The target is a serine/threonine protein kinase from Microcystis, possibly just one domain of it.

Target sequence: MREQPIPSNQEEEWLANLVAEKIIQDWEMQDQPEHLKTIQERLLQSPNRTQLLTLYRQILHQEAIQIDNNPYLPELFLSGLVVKRHGKIDVHNRIYQTIFNNDWLERSLF

Starting minibinder sequence: SRRRRRRQLRFVLRQMFGIAFQLYERIDEVAERDPEAADEARELVDAFFEIYLRLKRALDAGRDDDPEAVRRELERAASLKARILAIFANA

Structure prediction before any mutation:
């Protein structure tokens, strides 16, 4: 395997590398950025873009939303950006929250 | 060297992002048949992603110069991943 002693300062870096390998162990990476691009394109190219983004902003800020009879809610669900969980509408996950955040909204509502 | 550590950390963070993405997708599958397990796993994946965000912010700001603190965060992330996978195995 390996055959040379590890200097003390390199021991610390190597231990960090071993922990990093433990994180990645047995995990095959898949192409994830294309999925996010697809969500973004669906929203920004929709004829209902402004209404969808306005609705999403309300969800992101946890504002009260009338779930029944909102004509744009079905399209927002189909985008995958939001989900119904425990009777509430929420952003699908923290990754989406971090990417499709307020700064993104300000740039996209333009 | 610090330059090499930063390159290594950047690589690990890229992997953690992809892993978090896949873990959230697996939660969606679990939620269909075990919503309580999915809720538990989601809390742990959120914590895993918070470690990613903290380390990413530190790296981008040039505040990643304590290797021991980085190691502790990565050990915590590895532990969270193991706990998440155990939930999936029992769901």
């Amino acid at each position: 395997m390996r055959e040379q002693p590890i200097p003390s300062n390199q021991e610390e870096e190597w231990l960090a590398n071993l922990v990093a390998e433990k994180i990645i162990q047995d995990w095959e990476m898949q192409d994830q950025p294309e999925h996010l691009k697809t969500i973004q394109e669906r929203l920004l190219q929709s004829p209902n873009r402004t209404q969808l983004l306005t609705l999403y902003r309300q969800i992101l800020h946890q504002e009260a939303i009338q779930i029944d009879n909102n004509p744009y809610l079905p399209e927002l669900f189909l985008s995958g950006l939001v989900v119904k969980r425990h009777g509430k509408i929420d952003v699908h996950n923290r990754i989406y929250q971090t990417i499709f955040n307020n700064d993104w909204l300000e740039r996209s509502l333009f | 060297s610090r330059r090499r550590r930063r390159r290594q950390l950047r690589f690990v963070l890229r992997q953690m992002f992809g892993i978090a993405f896949q873990l959230y997708e697996r939660i969606d599958e679990v939620a269909e048949r075990d919503p309580e397990a999915a809720d538990e796993a989601r809390e742990l994946v959120d914590a895993f992603f918070e470690i990613y965000l903290r380390l990413k912010r530190a790296l981008d700001a040039g505040r990643d110069d304590d290797p021991e603190a980085v190691r502790r965060e990565l050990e915590r992330a590895a532990s969270l991943k193991a706990r998440i996978l155990a939930i999936f195995a029992n769901a």

All structures and outcomes here are computed rather than measured, with each effect judged at the predicted binding interface.

Problem: How does glycine in place of the binder's Ser1 affect affinity for the target?

Solution: It has no discernible effect on predicted affinity. Ser1, at the tip of the chain, hydrogen-bonds through its backbone to the target's Glu13, while glycine only grazes the target's Asn9. Chain ends tend to be mobile, so that bond is probably worth little. The starting design remains the incumbent.

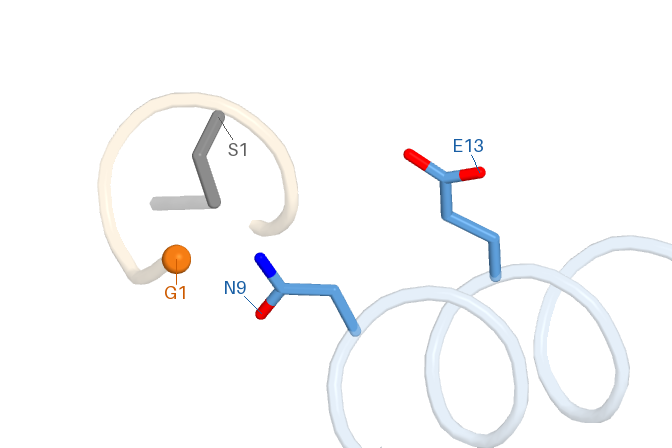
Glycine in place of Ser1 near the target's Asn9 and Glu13, with the old side chain gray, the new one orange and target residues blue. These views use one predicted model apiece and draw its polar contacts as dashes; the text follows the consensus of the predictions, so the two can differ.

Problem: With methionine in place of Phe21, would the binder lose grip on the target?

Solution: No, its predicted grip stays about the same. From the first helix, Phe21 nestles against the target's Gln32, His35, Leu36, Ile95 and Tyr96. Methionine keeps all but Tyr96, and the binder's Phe17 picks up Leu36. A flexible hydrophobic chain can apparently stand in for the ring, but it brings no advantage and Phe21 stays.

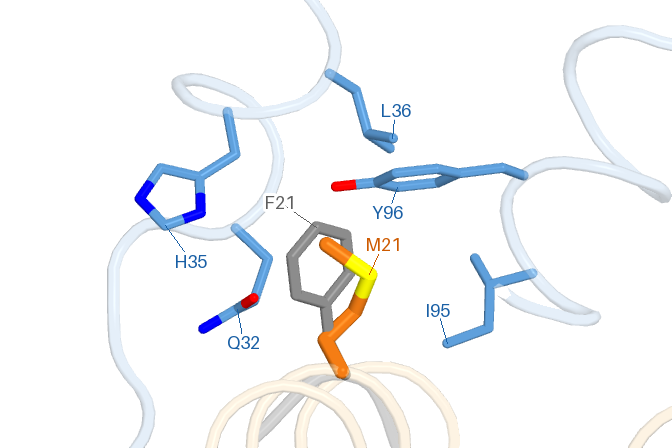
Methionine in place of Phe21, with the target's Gln32, His35, Leu36, Ile95 and Tyr96.

Problem: If you try asparagine in place of the binder's Phe49, what would you anticipate for binding?

Solution: A large predicted decline. Phe49, on the second helix, covers the target's Arg94, Ile95 and Thr98. The variant cannot be placed reliably on the target, so its contacts are unknown. A small polar amide is presumably a poor cover for that partly greasy surface, and the mutation is dropped.

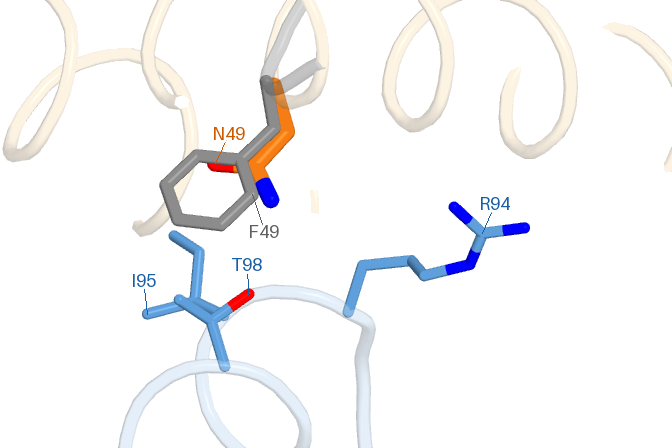
Asparagine in place of Phe49, with the target's Arg94, Ile95 and Thr98.

Problem: How would threonine in place of Val12, together with serine in place of Gly18, change the binder's engagement with the target?

Solution: The pair strengthens predicted engagement. Both sites lie on the first helix. Threonine rests against the target's Ala20, as valine does. Gly18 only skims the target's Met29 and Gln32, whereas serine leans on Met29 and hydrogen-bonds to the backbone of Gln30.

Elsewhere, the binder's Arg14 reaches Met29, and its Glu68 and Arg71 reach the target's Glu12, though its Met16 leaves the target's Ile23. The serine bond is a plausible source of the gain, but neither mutation is tested alone. Both enter the new incumbent.

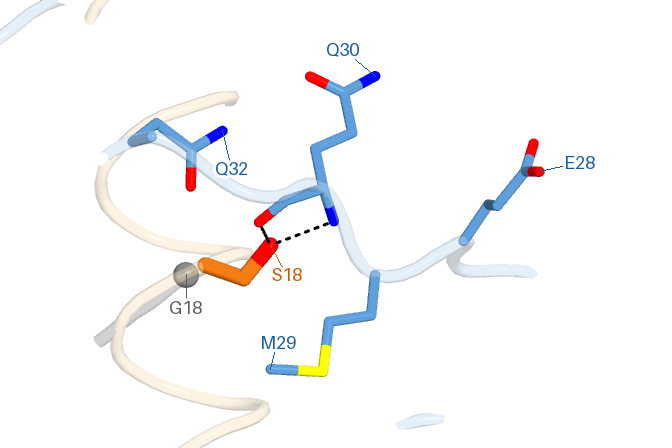
Serine in place of Gly18, with the target's Glu28, Met29, Gln30 and Gln32.

Problem: With leucine in place of Phe49, is the binder stronger or weaker than the incumbent?

Solution: It is predicted to be weaker. Leucine touches the target's Arg94 and Ile95, just as the ring does in the incumbent. Farther off, the binder gains contacts with the target's Ile23 and Ile99, but its Pro67, Glu68 and Arg71 all part from the target's Glu12. Hydrophobicity alone seems insufficient, and a broad, flat ring may seat the binder better. Phe49 is retained.

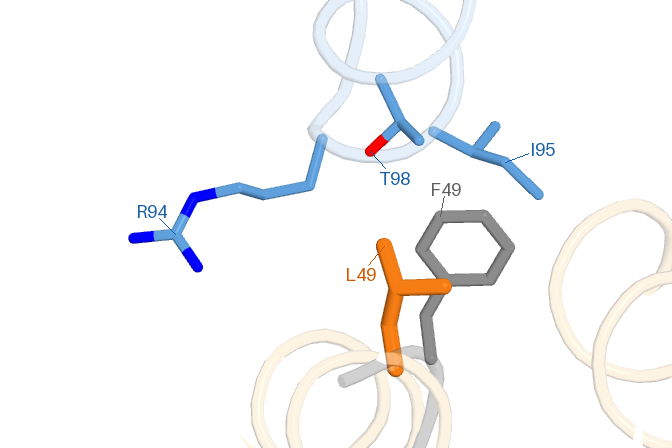
Leucine in place of Phe49, with the target's Arg94, Ile95 and Thr98.

Problem: What does alanine in place of the binder's Glu68 do to affinity?

Solution: Predicted affinity hardly moves. Glu68, on the third helix, puts its negative charge beside the target's Glu12. Alanine removes that repulsion and still touches Glu12, but the binder's Arg71 loses its contact there. The two effects may cancel, or both may be minor. The incumbent stands.

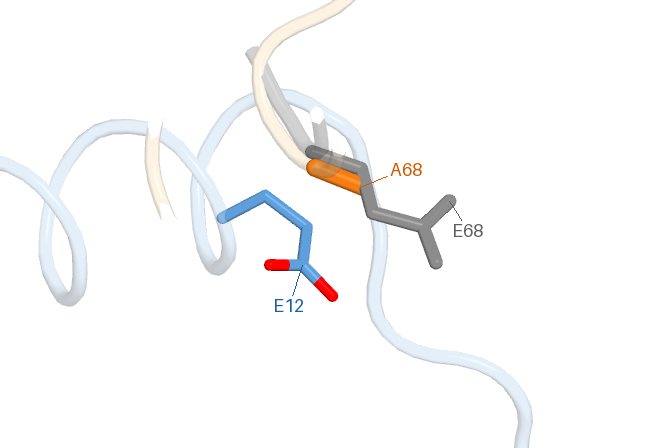
Alanine in place of Glu68, with the target's Glu12.

Problem: Would aspartate in place of Ser18, along with valine in place of Gln22, cost the binder some grip?

Solution: Yes, the modelled grip loosens. In the incumbent, these first-helix residues hydrogen-bond to the backbone of a target loop, Ser18 at Gln30 and Gln22 at Glu28. Aspartate still touches the loop's Met29 and valine its Trp27, but both bonds vanish, as does Gln22's packing against Gln30.

Neither valine nor a charged aspartate has a side-chain hydrogen to offer a backbone carbonyl, which may explain the loss. The step cannot divide the blame, and both mutations are discarded.

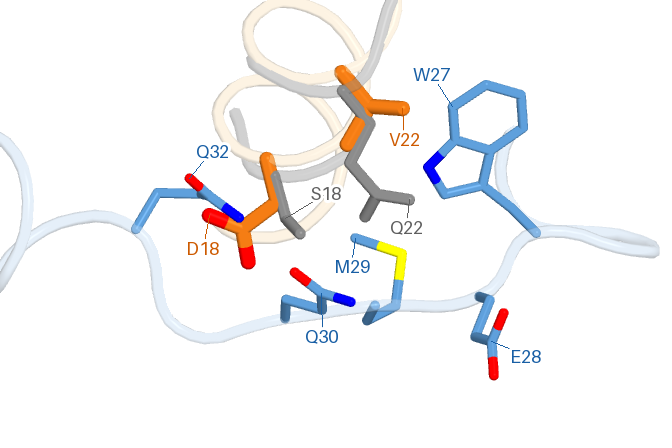
Aspartate in place of Ser18 and valine in place of Gln22, with the target's Trp27, Glu28, Met29, Gln30 and Gln32.

Problem: What would you expect from alanine in place of the binder's Phe49?

Solution: A steep decline in predicted binding. Alanine keeps contact with the target's Ile95 but no longer reaches Arg94. The binder's Phe21 and Tyr24 also lose the target's Gln32 and Ile95, respectively, and a new salt bridge from its Asp46 to Arg94 does not make up the difference. Removing the ring probably leaves a gap that unsettles nearby packing. The incumbent keeps Phe49.

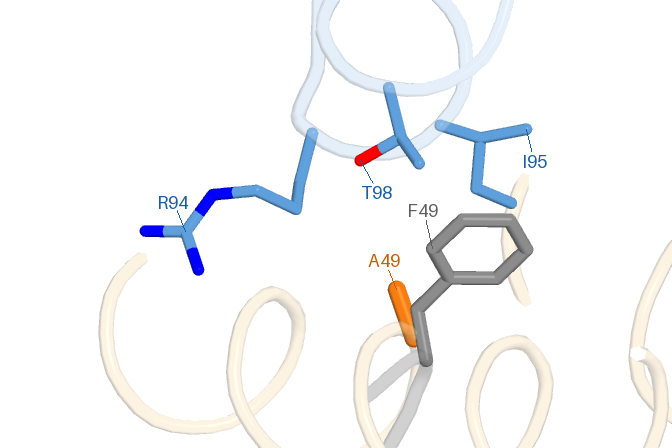
Alanine in place of Phe49, with the target's Arg94, Ile95 and Thr98.

Problem: How does proline in place of the binder's Arg42 alter engagement?

Solution: It greatly weakens predicted engagement. Arg42 lies against the target's Arg85 despite their like charges, and proline makes no lasting contact. The backbone bonds from the binder's Ser18 and Gln22 to the target loop disappear too. Proline lacks the amide hydrogen a helix needs, so it may distort the second helix and disturb the wider interface. It is not kept.

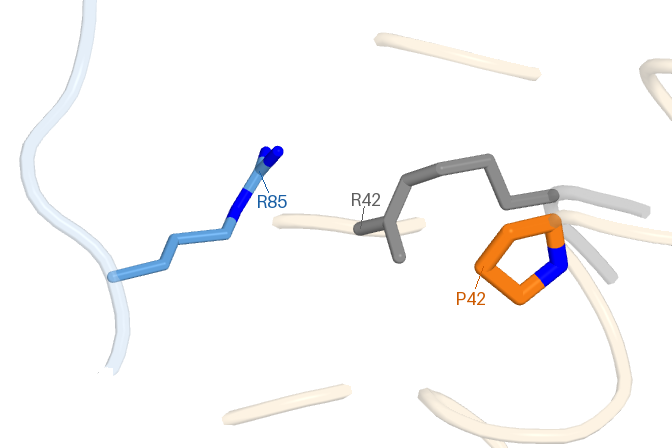
Proline in place of Arg42, with the target's Arg85.

Problem: Do threonine in place of Arg42 and phenylalanine in place of Lys81 make a stronger binder than the incumbent, or a weaker one?

Solution: A much weaker one, by prediction. Threonine gives up the contact with the target's Arg85. Lys81, on the third helix, hydrogen-bonds to the backbone of the target's Ile23 and Gln25 and lies against Ile23 and Trp27. Phenylalanine cannot make those bonds and settles against the target's Lys22 and Ile23, and the binder shifts position.

Losing the lysine anchor may be responsible, but both variants lacking Arg42 fare badly, so that arginine may matter too. Neither mutation is carried forward.

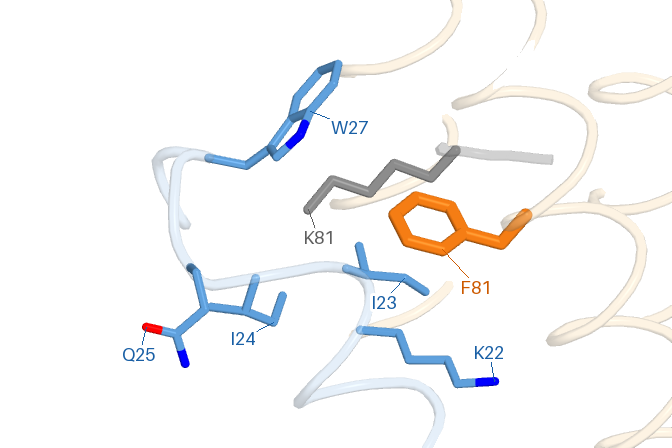
Phenylalanine in place of Lys81, with the target's Lys22, Ile23, Ile24, Gln25 and Trp27.

Problem: What is the effect on affinity of methionine in place of the binder's Gln15?

Solution: Predicted affinity increases. Gln15, on the first helix, sits against the target's Ile24 and Met29. Methionine keeps both and adds Trp27, although the binder's Lys81 loses its bond to the target's Gln25. All three partners are hydrophobic, so a nonpolar chain of similar reach probably suits them better than an amide. Met15 joins the incumbent.

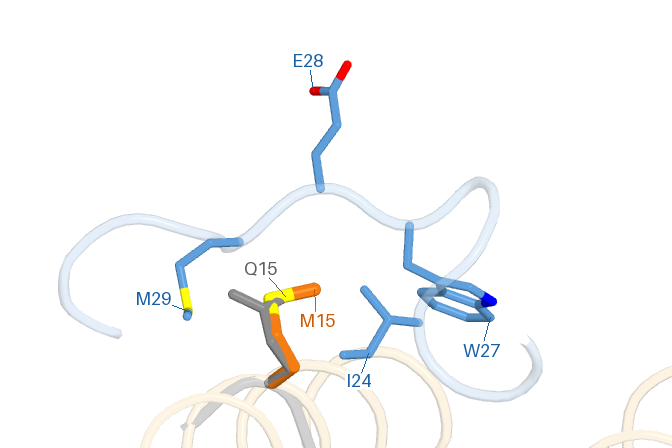
Methionine in place of Gln15, with the target's Ile24, Trp27, Glu28 and Met29.

Problem: With glutamine in place of Arg63, does the binder's grip slip?

Solution: No, the computed grip is essentially unchanged. This position is in the loop between the binder's second and third helices, and neither residue keeps up a contact with the target. The charge there seems to matter little, and Arg63 stays.

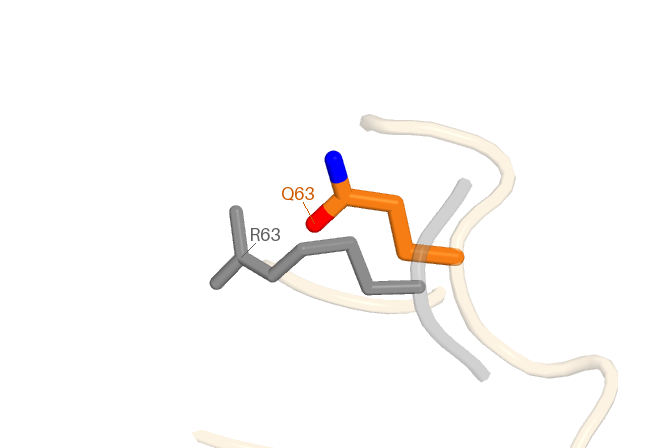
Glutamine in place of Arg63, with no target residue close enough to draw.

Problem: If you put leucine in place of both Met15 and Asp46 in the binder, what would you anticipate?

Solution: A large drop in predicted binding. In the incumbent, Met15 spans the target's Ile24, Trp27 and Met29, while Asp46, on the second helix, lies against the target's Arg94. The variant has no dependable binding position, so there are no new contacts to read. Branched leucine may fit worse than methionine, or losing an acid beside Arg94 may hurt. Both mutations are dropped.

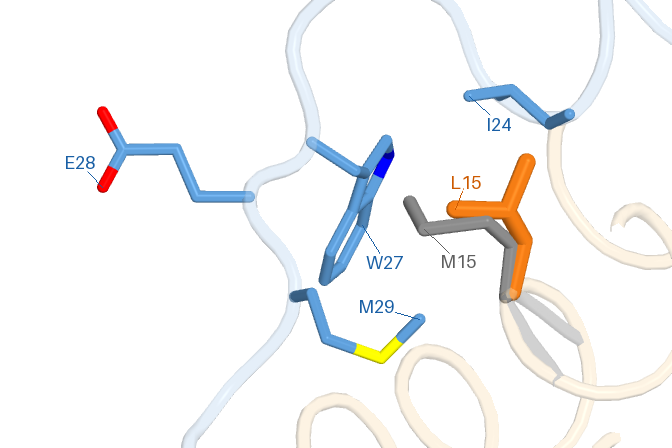
Leucine in place of Met15, laid onto the earlier design's pose, with the target's Ile24, Trp27, Glu28 and Met29.

Problem: How would leucine in place of both Gln8 and Thr12 change the binder's engagement?

Solution: It weakens modelled engagement. Gln8, on the first helix, only brushes the target's Asn17, while Leu8 meets Ala16. Leu12 keeps threonine's contact with the target's Ala20 and adds Ile23. Meanwhile, the binder's Phe11 loses the target's Ile24 and its Phe48 loses Ile23. The added bulk may displace existing packing, though the contacts do not settle the cause. The incumbent is unchanged.

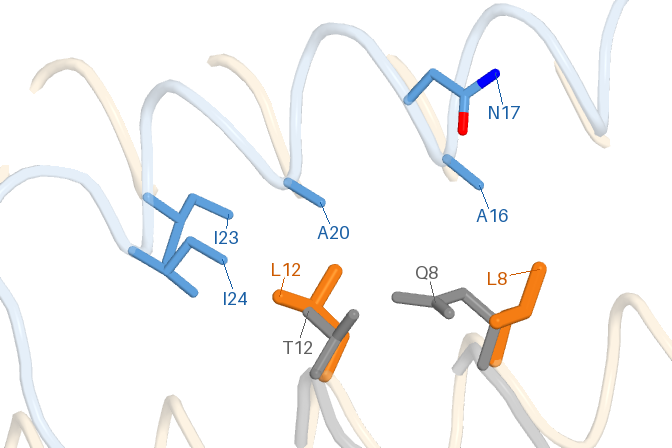
Leucines in place of Gln8 and Thr12, with the target's Ala16, Asn17, Ala20, Ile23 and Ile24.

Problem: With tyrosine in place of both Phe11 and Phe49, is the binder stronger or weaker than the incumbent?

Solution: It is predicted to be stronger. Tyr11, on the first helix, touches the target's Ile24 as phenylalanine does. Tyr49 preserves the ring's contacts with the target's Arg94, Ile95 and Thr98 and adds a hydrogen bond to Thr98. Gaining a bond without sacrificing packing is an appealing explanation, but Tyr11 may contribute too. Both enter the incumbent.

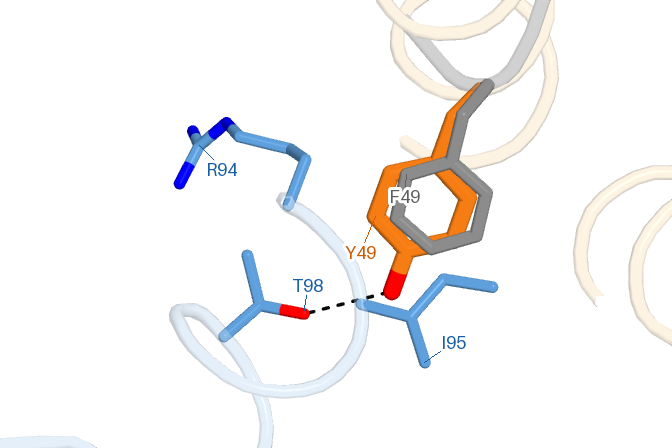
Tyrosine in place of Phe49, with the target's Arg94, Ile95 and Thr98.

Problem: How does leucine in place of the binder's Ala61 affect affinity?

Solution: There is no discernible predicted effect. Neither residue at this second-helix position holds a contact with the target. A hydrogen bond appears elsewhere, between the binder's Gln22 and the target's Gln30, without evident benefit. Ala61 stays.

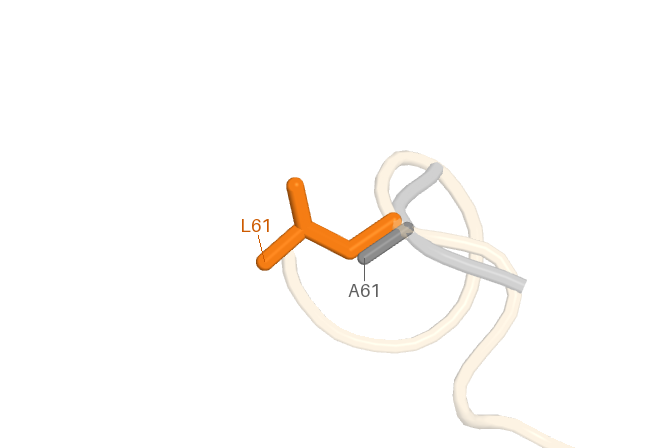
Leucine in place of Ala61, with no target residue close enough to draw.

The best design overall carries Tyr11, Thr12, Met15, Ser18 and Tyr49. It is predicted to bind far better than the starting design, with a confidently modelled interface.

Final sequence: SRRRRRRQLRYTLRMMFSIAFQLYERIDEVAERDPEAADEARELVDAFYEIYLRLKRALDAGRDDDPEAVRRELERAASLKARILAIFANA

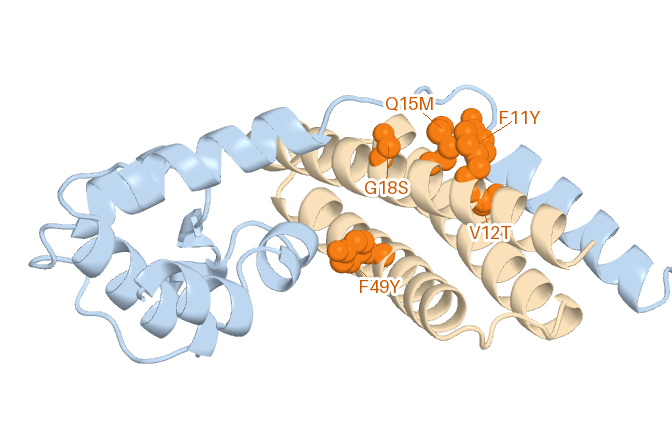
The final complex, with the target pale blue, the binder pale orange and side chains that differ from the start as orange spheres.

The predictions favor a binder that covers two largely hydrophobic areas of this target. At the target's Ile24, Trp27 and Met29, they favor a long, flexible, nonpolar side chain, methionine, at binder position 15. Along the target's Arg94, Ile95 and Thr98, they favor an aromatic ring at binder position 49, with tyrosine able to bond to Thr98. Nearby, binder position 21 accepts either phenylalanine or methionine.

Around this packing, the favored designs have hydrogen-bond donors aimed at the target's backbone: the binder's Ser18, Gln22 and Lys81. They also keep a compact residue at binder position 12, as well as the binder's Arg42 and Asp46. Most of this evidence comes from paired mutations, so the individual roles are less certain.

The predictions argue against smaller, nonaromatic residues at position 49, proline at position 42, and swaps that strip away backbone hydrogen bonds. Removing a like-charge pairing is no sure gain, and the mutations tried at the chain's tip or away from the interface make little predicted difference.